# Side-chain requirements of a minibinder against YbeY

The target is YbeY from Desulfomicrobiaceae, an endoribonuclease involved in ribosomal RNA maturation.

Target sequence: MDIIVDTFADPRLPFSPSELADLVRCLARTLQISLHGLVVRITHDQEMAELHARFAGGLGPTNVLSFPTDDPGRLGDLVLSADTVAREAELYLQPFRAYAARLVAHGLLHLAGLPHGPEMDALTDLAVAQCVAEVPGFAWGEP

The binder is a 66-residue miniprotein. Starting sequence: SMTEKERTRRIIRQLLEFIRAADDPESALSAAERDAMERLMAILLGDEESAGLTFRERGERALDVL

Predicted structure:
């Protein structure tokens, strides 16, 4: 079973849905995470702020939300805001695509049940290092 | 929890097995990959235990701790 990628056309998104799916598969393979039933959605700040308030009790948009599931055959959902990711990538002096990959890897580890901490941070960085150079189109980044 | 810790350790073990299997694991990895693997090994071994060990020795010792 493959993943579902749901994304908008956005000139700051330097990847197609197929390229994002390939990245997610590489990250999951590296981290040995089953992708059964995963949905990855890219959205904008307006919708993210609504989701953040409704499901996490937060104010304003955030970079990524993880939605775990009670269904053991389904990993869950990740939602990223292209707007917030772009702003934070600029703030942290990271290329958009590397920062997005880091957020996706981090979200996958969360959905797989790993706790926050230095192990998760190191696993995230390892997976991104292995997959950013290998996924076609991920190195493109110019509008 | 013990279950979360077990999943984390399983993933780390499988990544570090590369070091045992490769002829020259350090040269086969990019600088970013080596840095991340060294961070994982340091978490497992602590800074003092890691001192003076080669990359391969740290990987093998980390696998023993797992």
């Amino acid at each position: 079973m493959d993943i579902i990628v749901d994304t908008f056309a956005d000139p700051r998104l330097p990847f197609s849905p197929s390229e994002l799916a390939d990245l997610v598969r590489c990250l999951a393979r590296t981290l040995q995470i089953s992708l059964h039933g995963l949905v990855v959605r890219i959205t904008h700040d307006q919708e993210m702020a609504e989701l953040h308030a409704r499901f996490a009790g937060g104010l304003g948009p955030t970079n990524v939300l993880s939605f775990p599931t009670d269904d053991p055959g389904r990993l869950g959902d990740l939602v990223l805001s292209a707007d917030t990711v772009a702003r934070e990538a600029e703030l942290y002096l990271q290329p958009f695509r590397a920062y997005a990959a880091r957020l996706v890897a981090h979200g996958l580890l969360h959905l797989a049940g790993l706790p926050h901490g230095p192990e998760m941070d190191a696993l995230t960085d390892l997976a991104v290092a292995q997959c950013v150079a290998e996924v076609p189109g991920f190195a493109w980044g110019e509008p | 929890s013990m279950t979360e810790k077990e999943r984390t350790r399983r993933i780390i073990r499988q990544l570090l097995e590369f070091i045992r299997a490769a002829d020259d694991p350090e040269s086969a990895l990019s600088a970013a990959e080596r840095d991340a693997m060294e961070r994982l090994m340091a978490i497992l071994l602590g800074d003092e235990e890691s001192a003076g060990l080669t990359f391969r020795e740290r990987g093998e010792r980390a696998l023993d701790v797992l």

The site comprises the target's C-terminal helix from Pro118 to Glu134, the preceding loop around Leu114, and a neighbouring stretch from Arg29 to Ile33. Two binder helices lie against it. All structures and binding outcomes here are computed; none has been measured.

Each mutant is built on and compared with the baseline, the best design so far, which stays in place unless a mutant improves on it. Substituted residues belong to the binder, and their contact partners to the target.

## The helix 1 face and its helix 2 neighbours

The first mutant is Glu4→Lys/Leu40→Val. Glu4, in helix 1, rests on target Pro115, and Leu40, in helix 2, on Ala122 and Leu123. The pair is predicted to disfavor binding strongly, leaving no reliable pose. Charge reversal or valine's shorter reach could be responsible.

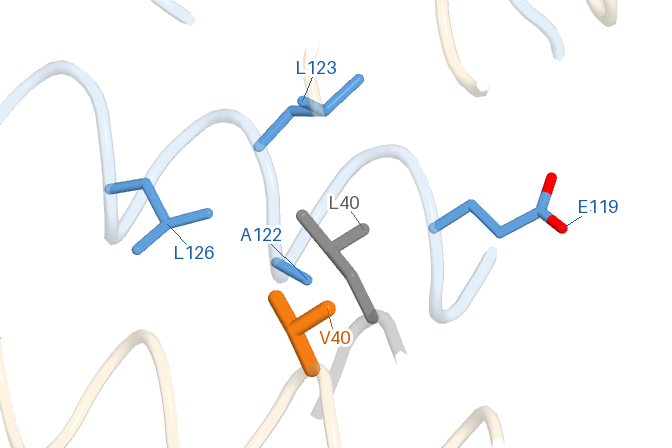
Leu40→Val near target Ala122 and Leu123, with the old side chain gray, the new one orange and target residues blue. The close-ups each come from a single predicted structure, whose polar contacts are dashed; the text goes by what most predictions agree on, which may be fewer bonds.

Lys5→Arg alters a helix 1 residue with no steady partner. Per the model, it probably leaves recognition intact. Arginine finds no lasting contact either, and Lys5 is kept.

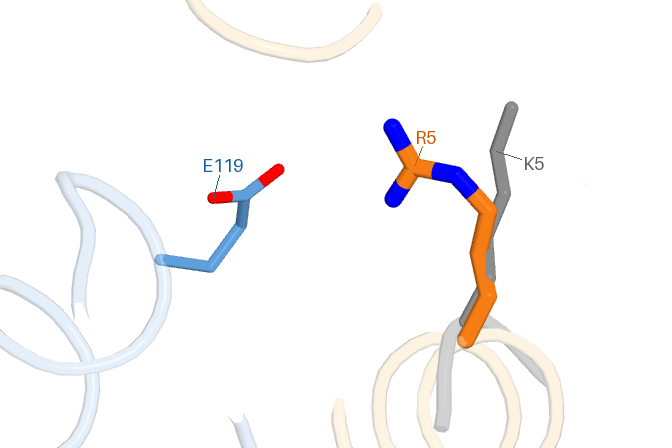
Lys5→Arg near target Glu119.

Glu4→Leu/Glu33→His changes the Pro115 contact and a helix 2 residue lying on Leu126, Ala129 and Gln130. The modelled bond is weaker than in the baseline. Leu4 moves onto Leu114 and Glu119, while His33 keeps the old partners and hydrogen-bonds to Gln130. The pose shifts: binder Arg7 gains backbone hydrogen bonds to target Leu31 and Gln32, but binder Thr8 and Ile11 lose Leu114. The new bonds apparently do not repay the lost packing.

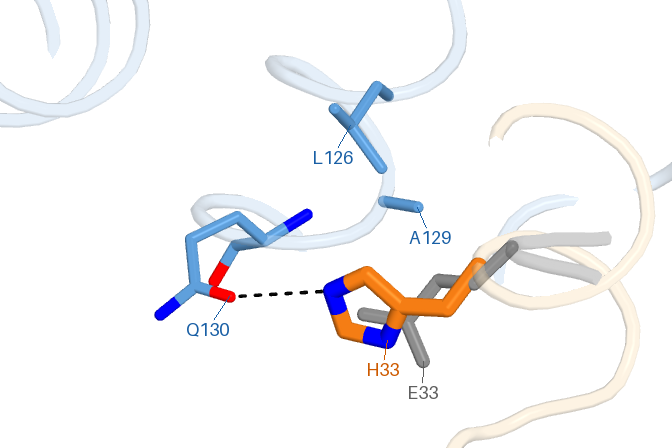
Glu33→His beside target Leu126, Ala129 and Gln130.

Thr8→Tyr/Ile11→Gln/Glu33→Leu replaces Glu33 and two helix 1 residues on Leu114, with Thr8 also touching Glu119 and Ile11 touching Leu123. This variant is thought to be far less able to bind, and its placement is uncertain. Tyrosine may crowd the interface, or glutamine may suit the leucines poorly.

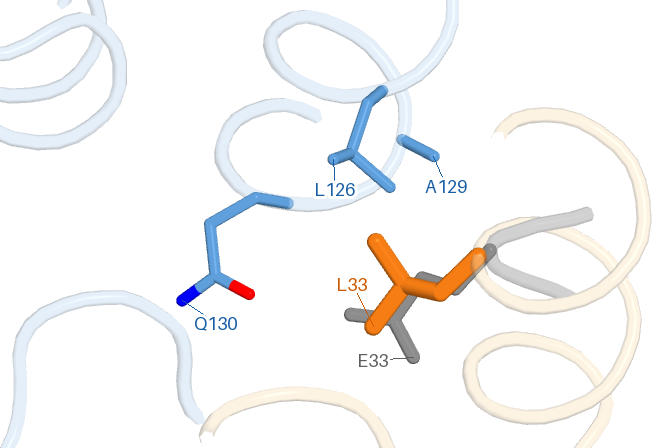
Glu33→Leu beside target Leu126, Ala129 and Gln130.

Ile11→His/Leu15→Met/Ala36→Tyr alters Ile11 along with Leu15 of helix 1 and Ala36 of helix 2. Both of the latter lie on Leu126, and Ala36 also meets Asp125. The model says the interface weakens greatly, with no dependable pose. A ring in alanine's place could obstruct close approach, although the substitutions are not separable.

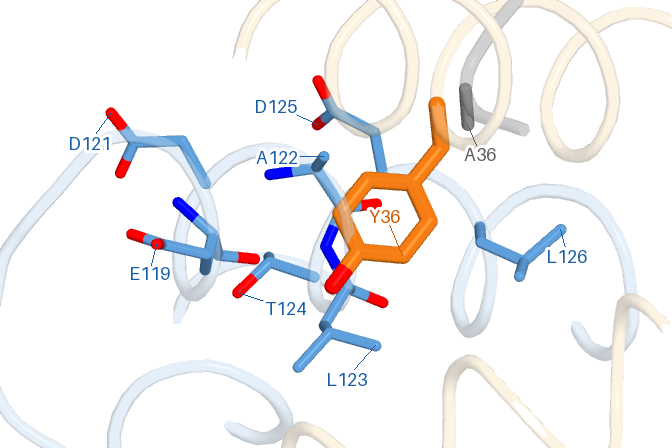
Ala36→Tyr laid onto the baseline pose, near target Asp125 and Leu126.

Glu4→Leu/Ile12→His replaces the Pro115 contact and a helix 1 residue resting on Glu119 and Leu123. The predicted grip loosens, and no clear pose emerges. Histidine may cover Leu123 poorly, but leucine at position 4 has now appeared in two weaker mutants and could contribute.

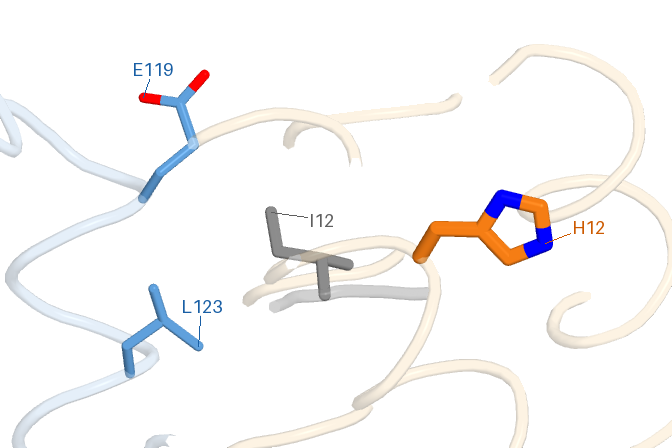
Ile12→His laid onto the baseline pose, near target Glu119 and Leu123.

Glu4→Asp/Ser50→Asn shortens the acid on Pro115 and changes a loop residue with no steady contact. The pair is predicted to favor binding and becomes the baseline. Asp4 grazes Leu114 and Glu119, while Asn50 stays uninvolved. Binder Thr8 and Ile11 give up Leu114, Thr8 hydrogen-bonds to Glu119, Ile11 reaches target Gln32, and Arg7 bonds to the Leu31 backbone. Helix 1 seems to reseat, though neither substitution can be credited alone. Losing that Leu114 packing is evidently not harmful in itself.

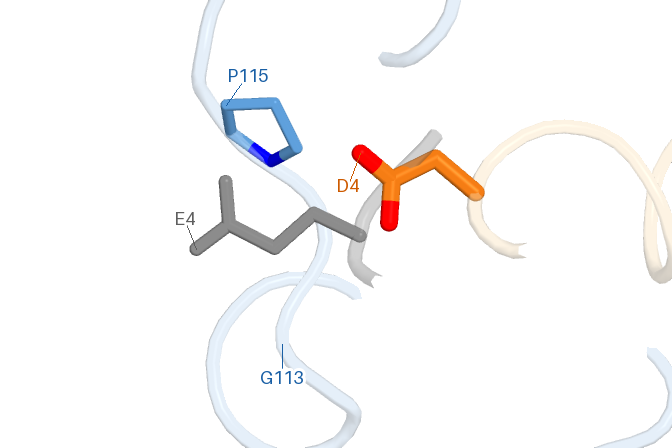
Glu4→Asp near target Gly113 and Pro115.

## Contacts along the target's C-terminal helix

Asp4→Glu/Ala32→Val/Glu33→Asp reverts position 4 and alters two helix 2 residues: Ala32, which brushes Ala129, and Glu33, which now also hydrogen-bonds to Gln130. Per the model, recognition is probably severely impaired, and no pose is trustworthy. Valine's bulk, aspartate's shorter reach and the reversion are all possible causes.

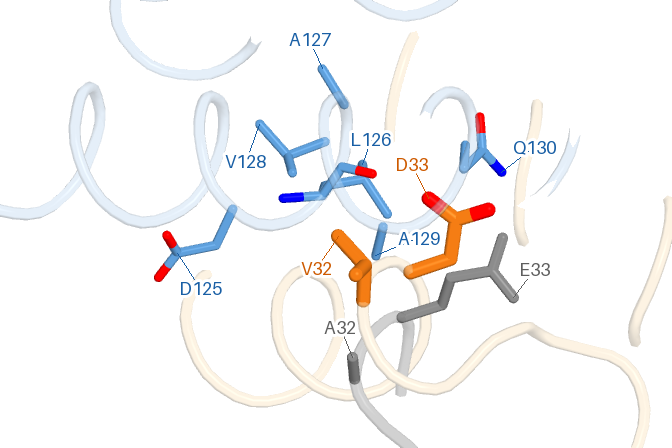
Ala32→Val/Glu33→Asp laid onto the baseline pose, along target Asp125 to Gln130.

Arg7→His/Glu33→Gln/Leu40→Lys changes the hydrogen-bond partners of Leu31 and Gln130, and the leucine on Ala122 and Leu123. The computed bond is much weaker than in the baseline, with no settled pose. Histidine may fall short of the target backbone, and lysine brings charge to a nonpolar patch.

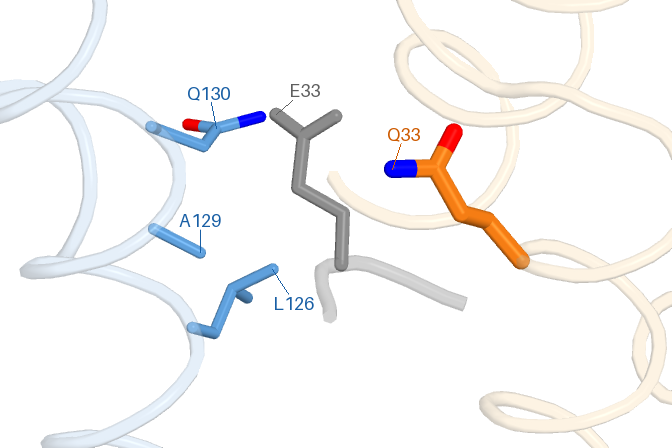
Glu33→Gln laid onto the baseline pose, near target Leu126, Ala129 and Gln130.

Ala32→Leu alters only the light contact with Ala129. The mutant is thought to be much less able to bind and cannot be placed reliably. As with valine, the likely problem is lack of room: a small residue's faint contact need not mean there is space to fill.

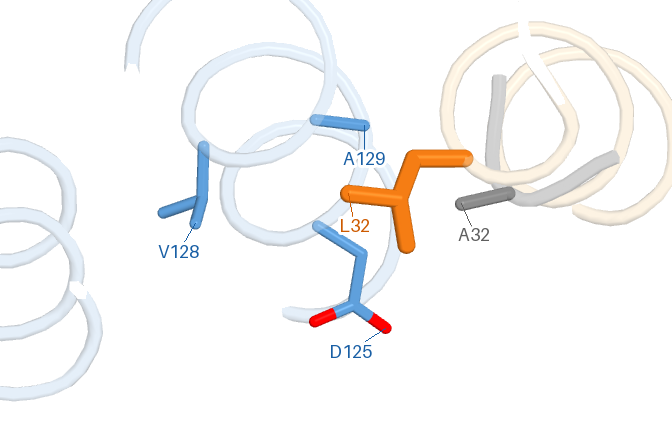
Ala32→Leu laid onto the baseline pose, near target Asp125, Val128 and Ala129.

Phe18→Arg replaces a helix 1 residue with no steady partner. The model says it strengthens the interface, and it is carried forward. Arg18 just reaches Gln130, while binder Glu33 loses Ala129. These small changes hardly explain the gain, though a positive charge plausibly suits the nearby target Glu134.

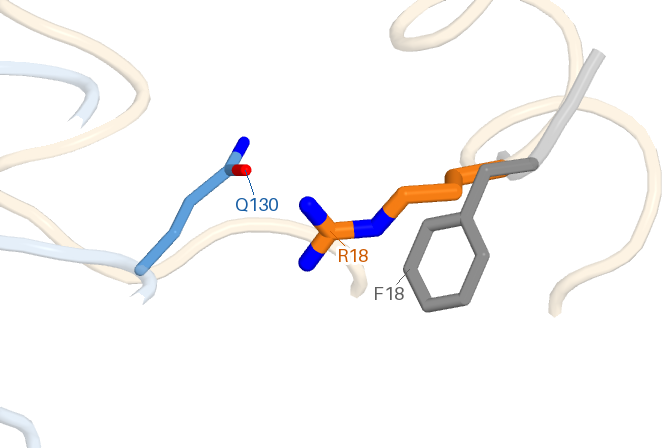
Phe18→Arg near target Gln130.

Glu33→Ala/Leu40→Ile truncates the side chain on Leu126 and Gln130 and reshapes the one on Ala122 and Leu123. The predicted grip loosens sharply, leaving the pose unresolved. Either the lost hydrogen bond to Gln130 or isoleucine's branching near the backbone might account for this.

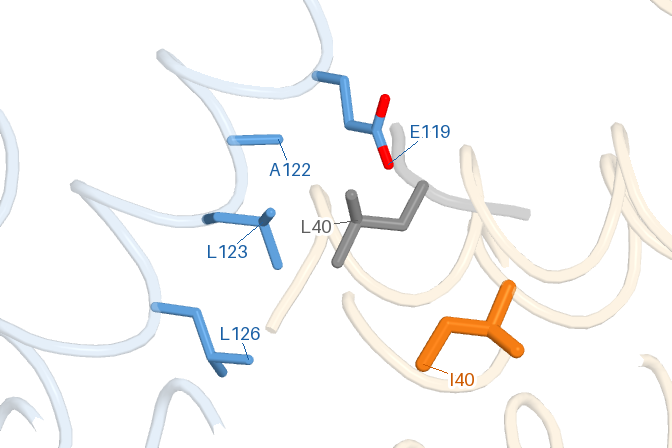
Leu40→Ile laid onto the baseline pose, near target Ala122 and Leu123.

Leu15→Val/Glu33→Ala/Met41→Phe shortens two residues on Leu126 and changes a helix 2 residue without a steady partner. The combination is predicted to favor binding and becomes the baseline. Val15 and Ala33 touch Leu126 only lightly, and Phe41 makes no lasting contact. Binder Arg10 gains target Gln32, Ile11 gains Leu123, and Gln14 hydrogen-bonds to the Thr30 backbone. Arg7 loses its bond to Leu31, and Lys5 loses a salt bridge it had acquired with Glu119.

Smaller side chains may let the helices settle differently, but no single substitution is isolated. Since Ala33 is tolerated here, Leu40→Ile becomes the likelier cause of the preceding loss.

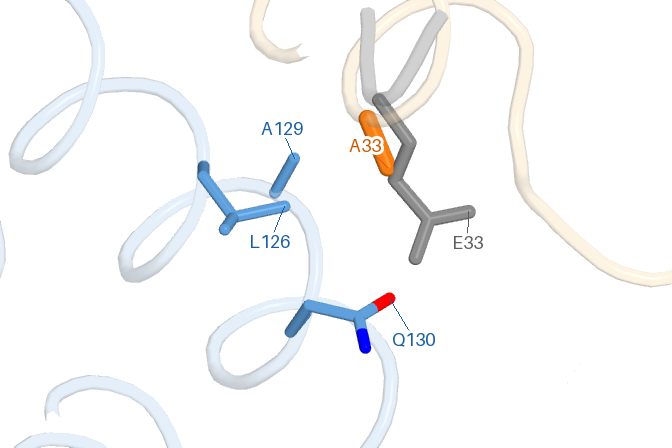
Glu33→Ala beside target Leu126, Ala129 and Gln130.

## The surface from Thr30 to the C-terminal helix

Ile11→Tyr changes a residue now seated among target Leu31, Gln32 and Leu123. Per the model, recognition probably suffers greatly, and no credible pose remains. Together with the glutamine and histidine mutants, this suggests a preference for a compact aliphatic side chain.

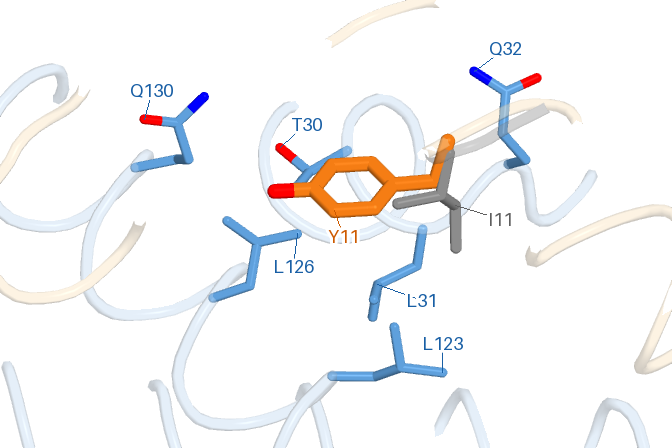
Ile11→Tyr laid onto the baseline pose, near target Leu31, Gln32 and Leu123.

Leu40→Arg replaces a leucine that now lies against Glu119. The modelled bond is far weaker than in the baseline, with no dependable placement. A nearby acid is apparently not enough to accommodate arginine. Because mutants carrying valine, isoleucine or lysine here also fare badly, leucine's shape probably matters as well as its hydrophobicity.

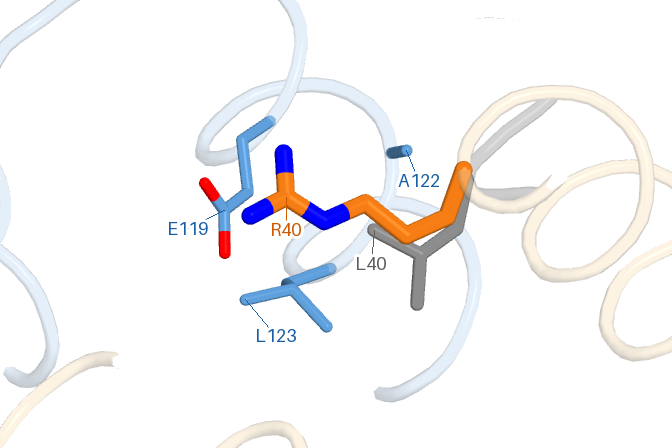
Leu40→Arg laid onto the baseline pose, near target Glu119, Ala122 and Leu123.

Ile11→Trp again alters the contact with Leu31, Gln32 and Leu123. The variant is thought to be far less able to bind. In a different pose, Trp11 hydrogen-bonds to the backbone of target Leu31 and Gln32 and lies against Gln32, Ile33, Leu109, Ala112 and Leu114. The indole presumably cannot fit the original seat, and its new contacts do not compensate.

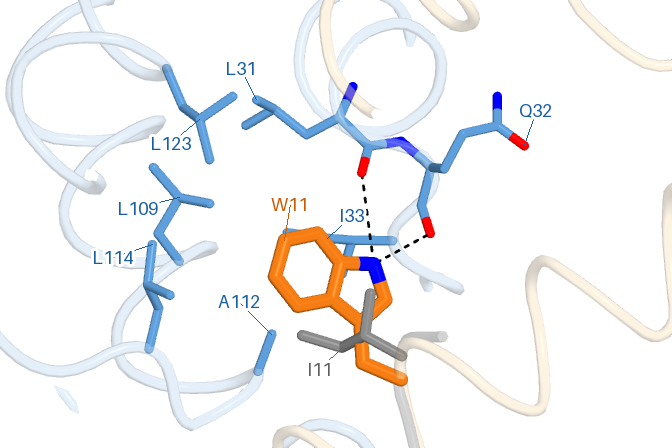
Ile11→Trp with the old binder laid onto the new pose, near target Leu31, Gln32, Ile33 and Leu114.

Ala32→Trp enlarges the residue that skims Ala129. The model says the interface weakens substantially. The binder adopts another pose, with Trp32 against target Arg12, Leu13, Ala82, Ala86 and Phe96, outside the original site. This again suggests that position 32 has little room.

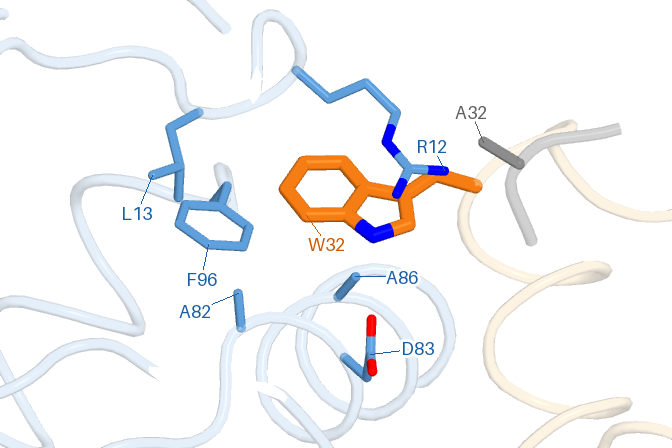
Ala32→Trp with the old binder laid onto the new pose, near target Arg12, Leu13, Ala82, Ala86 and Phe96.

Gln14→Ile/Arg39→Ala/Leu40→Val changes a helix 1 residue hydrogen-bonded to target Thr30 and Gln32, a helix 2 residue salt-bridged to Asp125, and the leucine on Glu119. The predicted grip loosens drastically, and no firm pose is found. Isoleucine and alanine cannot make those polar links, but valine at position 40 could also explain the result.

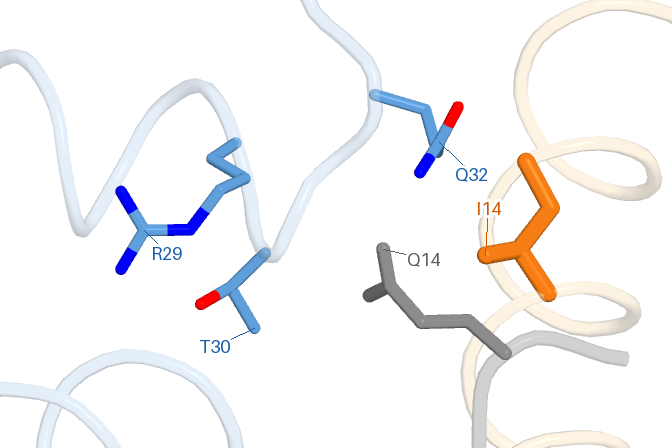
Gln14→Ile laid onto the baseline pose, near target Arg29, Thr30 and Gln32.

Ala36→Leu enlarges the residue lying on Asp125 and Leu126. It is predicted to disfavor binding heavily, leaving no reliable pose. Consistent with the tyrosine mutant, the helices probably approach too closely here for a large side chain.

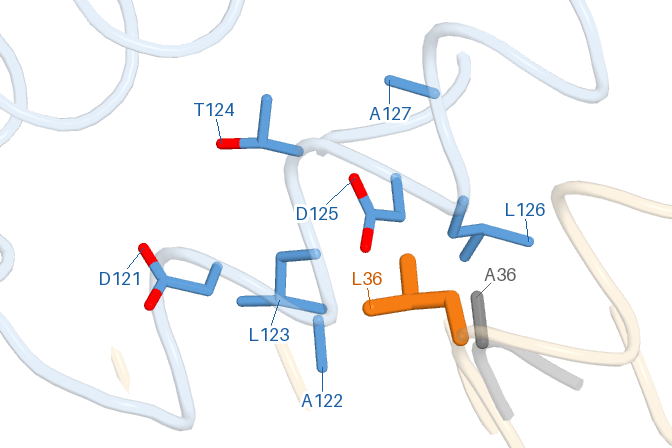
Ala36→Leu laid onto the baseline pose, along target Asp121 to Ala127.

## The interface as a whole

The best design carries Glu4→Asp/Leu15→Val/Phe18→Arg/Glu33→Ala/Met41→Phe/Ser50→Asn. It is predicted to bind far better than the starting design, and its interface is modelled with confidence.

Final sequence: SMTDKERTRRIIRQVLERIRAADDPESALSAAARDAMERLFAILLGDEENAGLTFRERGERALDVL

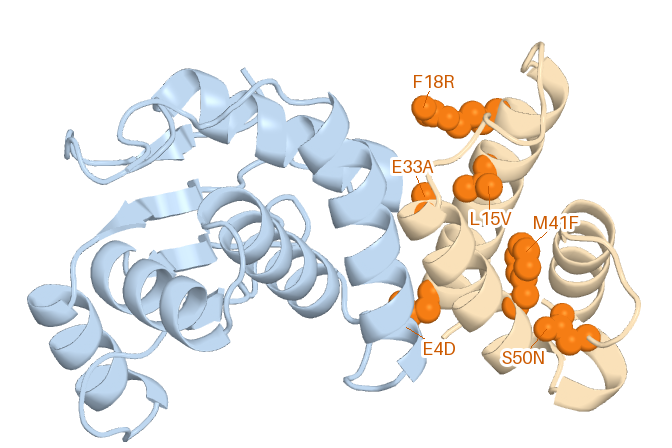
The final complex, with the target pale blue, the binder pale orange and side chains that differ from the start as orange spheres.

On helix 1, the predictions favor a compact aliphatic Ile11 among target Leu31, Gln32 and Leu123, surrounded by polar residues. Binder Thr8 hydrogen-bonds to Glu119, Gln14 bonds to Thr30 and Gln32, and Arg18 forms a salt bridge with Glu134. Arg7 and Arg10 lie against target Gln32, and the short Asp4 against Leu114.

On helix 2, they favor alanine at positions 32 and 36, facing the target's C-terminal helix, and leucine at 40, against Glu119. Binder Arg39 pairs with Asp125, while Met37 and Ile43, both untested, cover Leu126 and Pro118. Smaller residues at 15 and 33 are supported only in combination with Phe41.

The predictions argue against aromatic or polar residues at 11, added bulk at 32 or 36, and charged or β-branched residues at 40. Overall, they favor a close fit at these positions, with hydrogen bonds and salt bridges around them.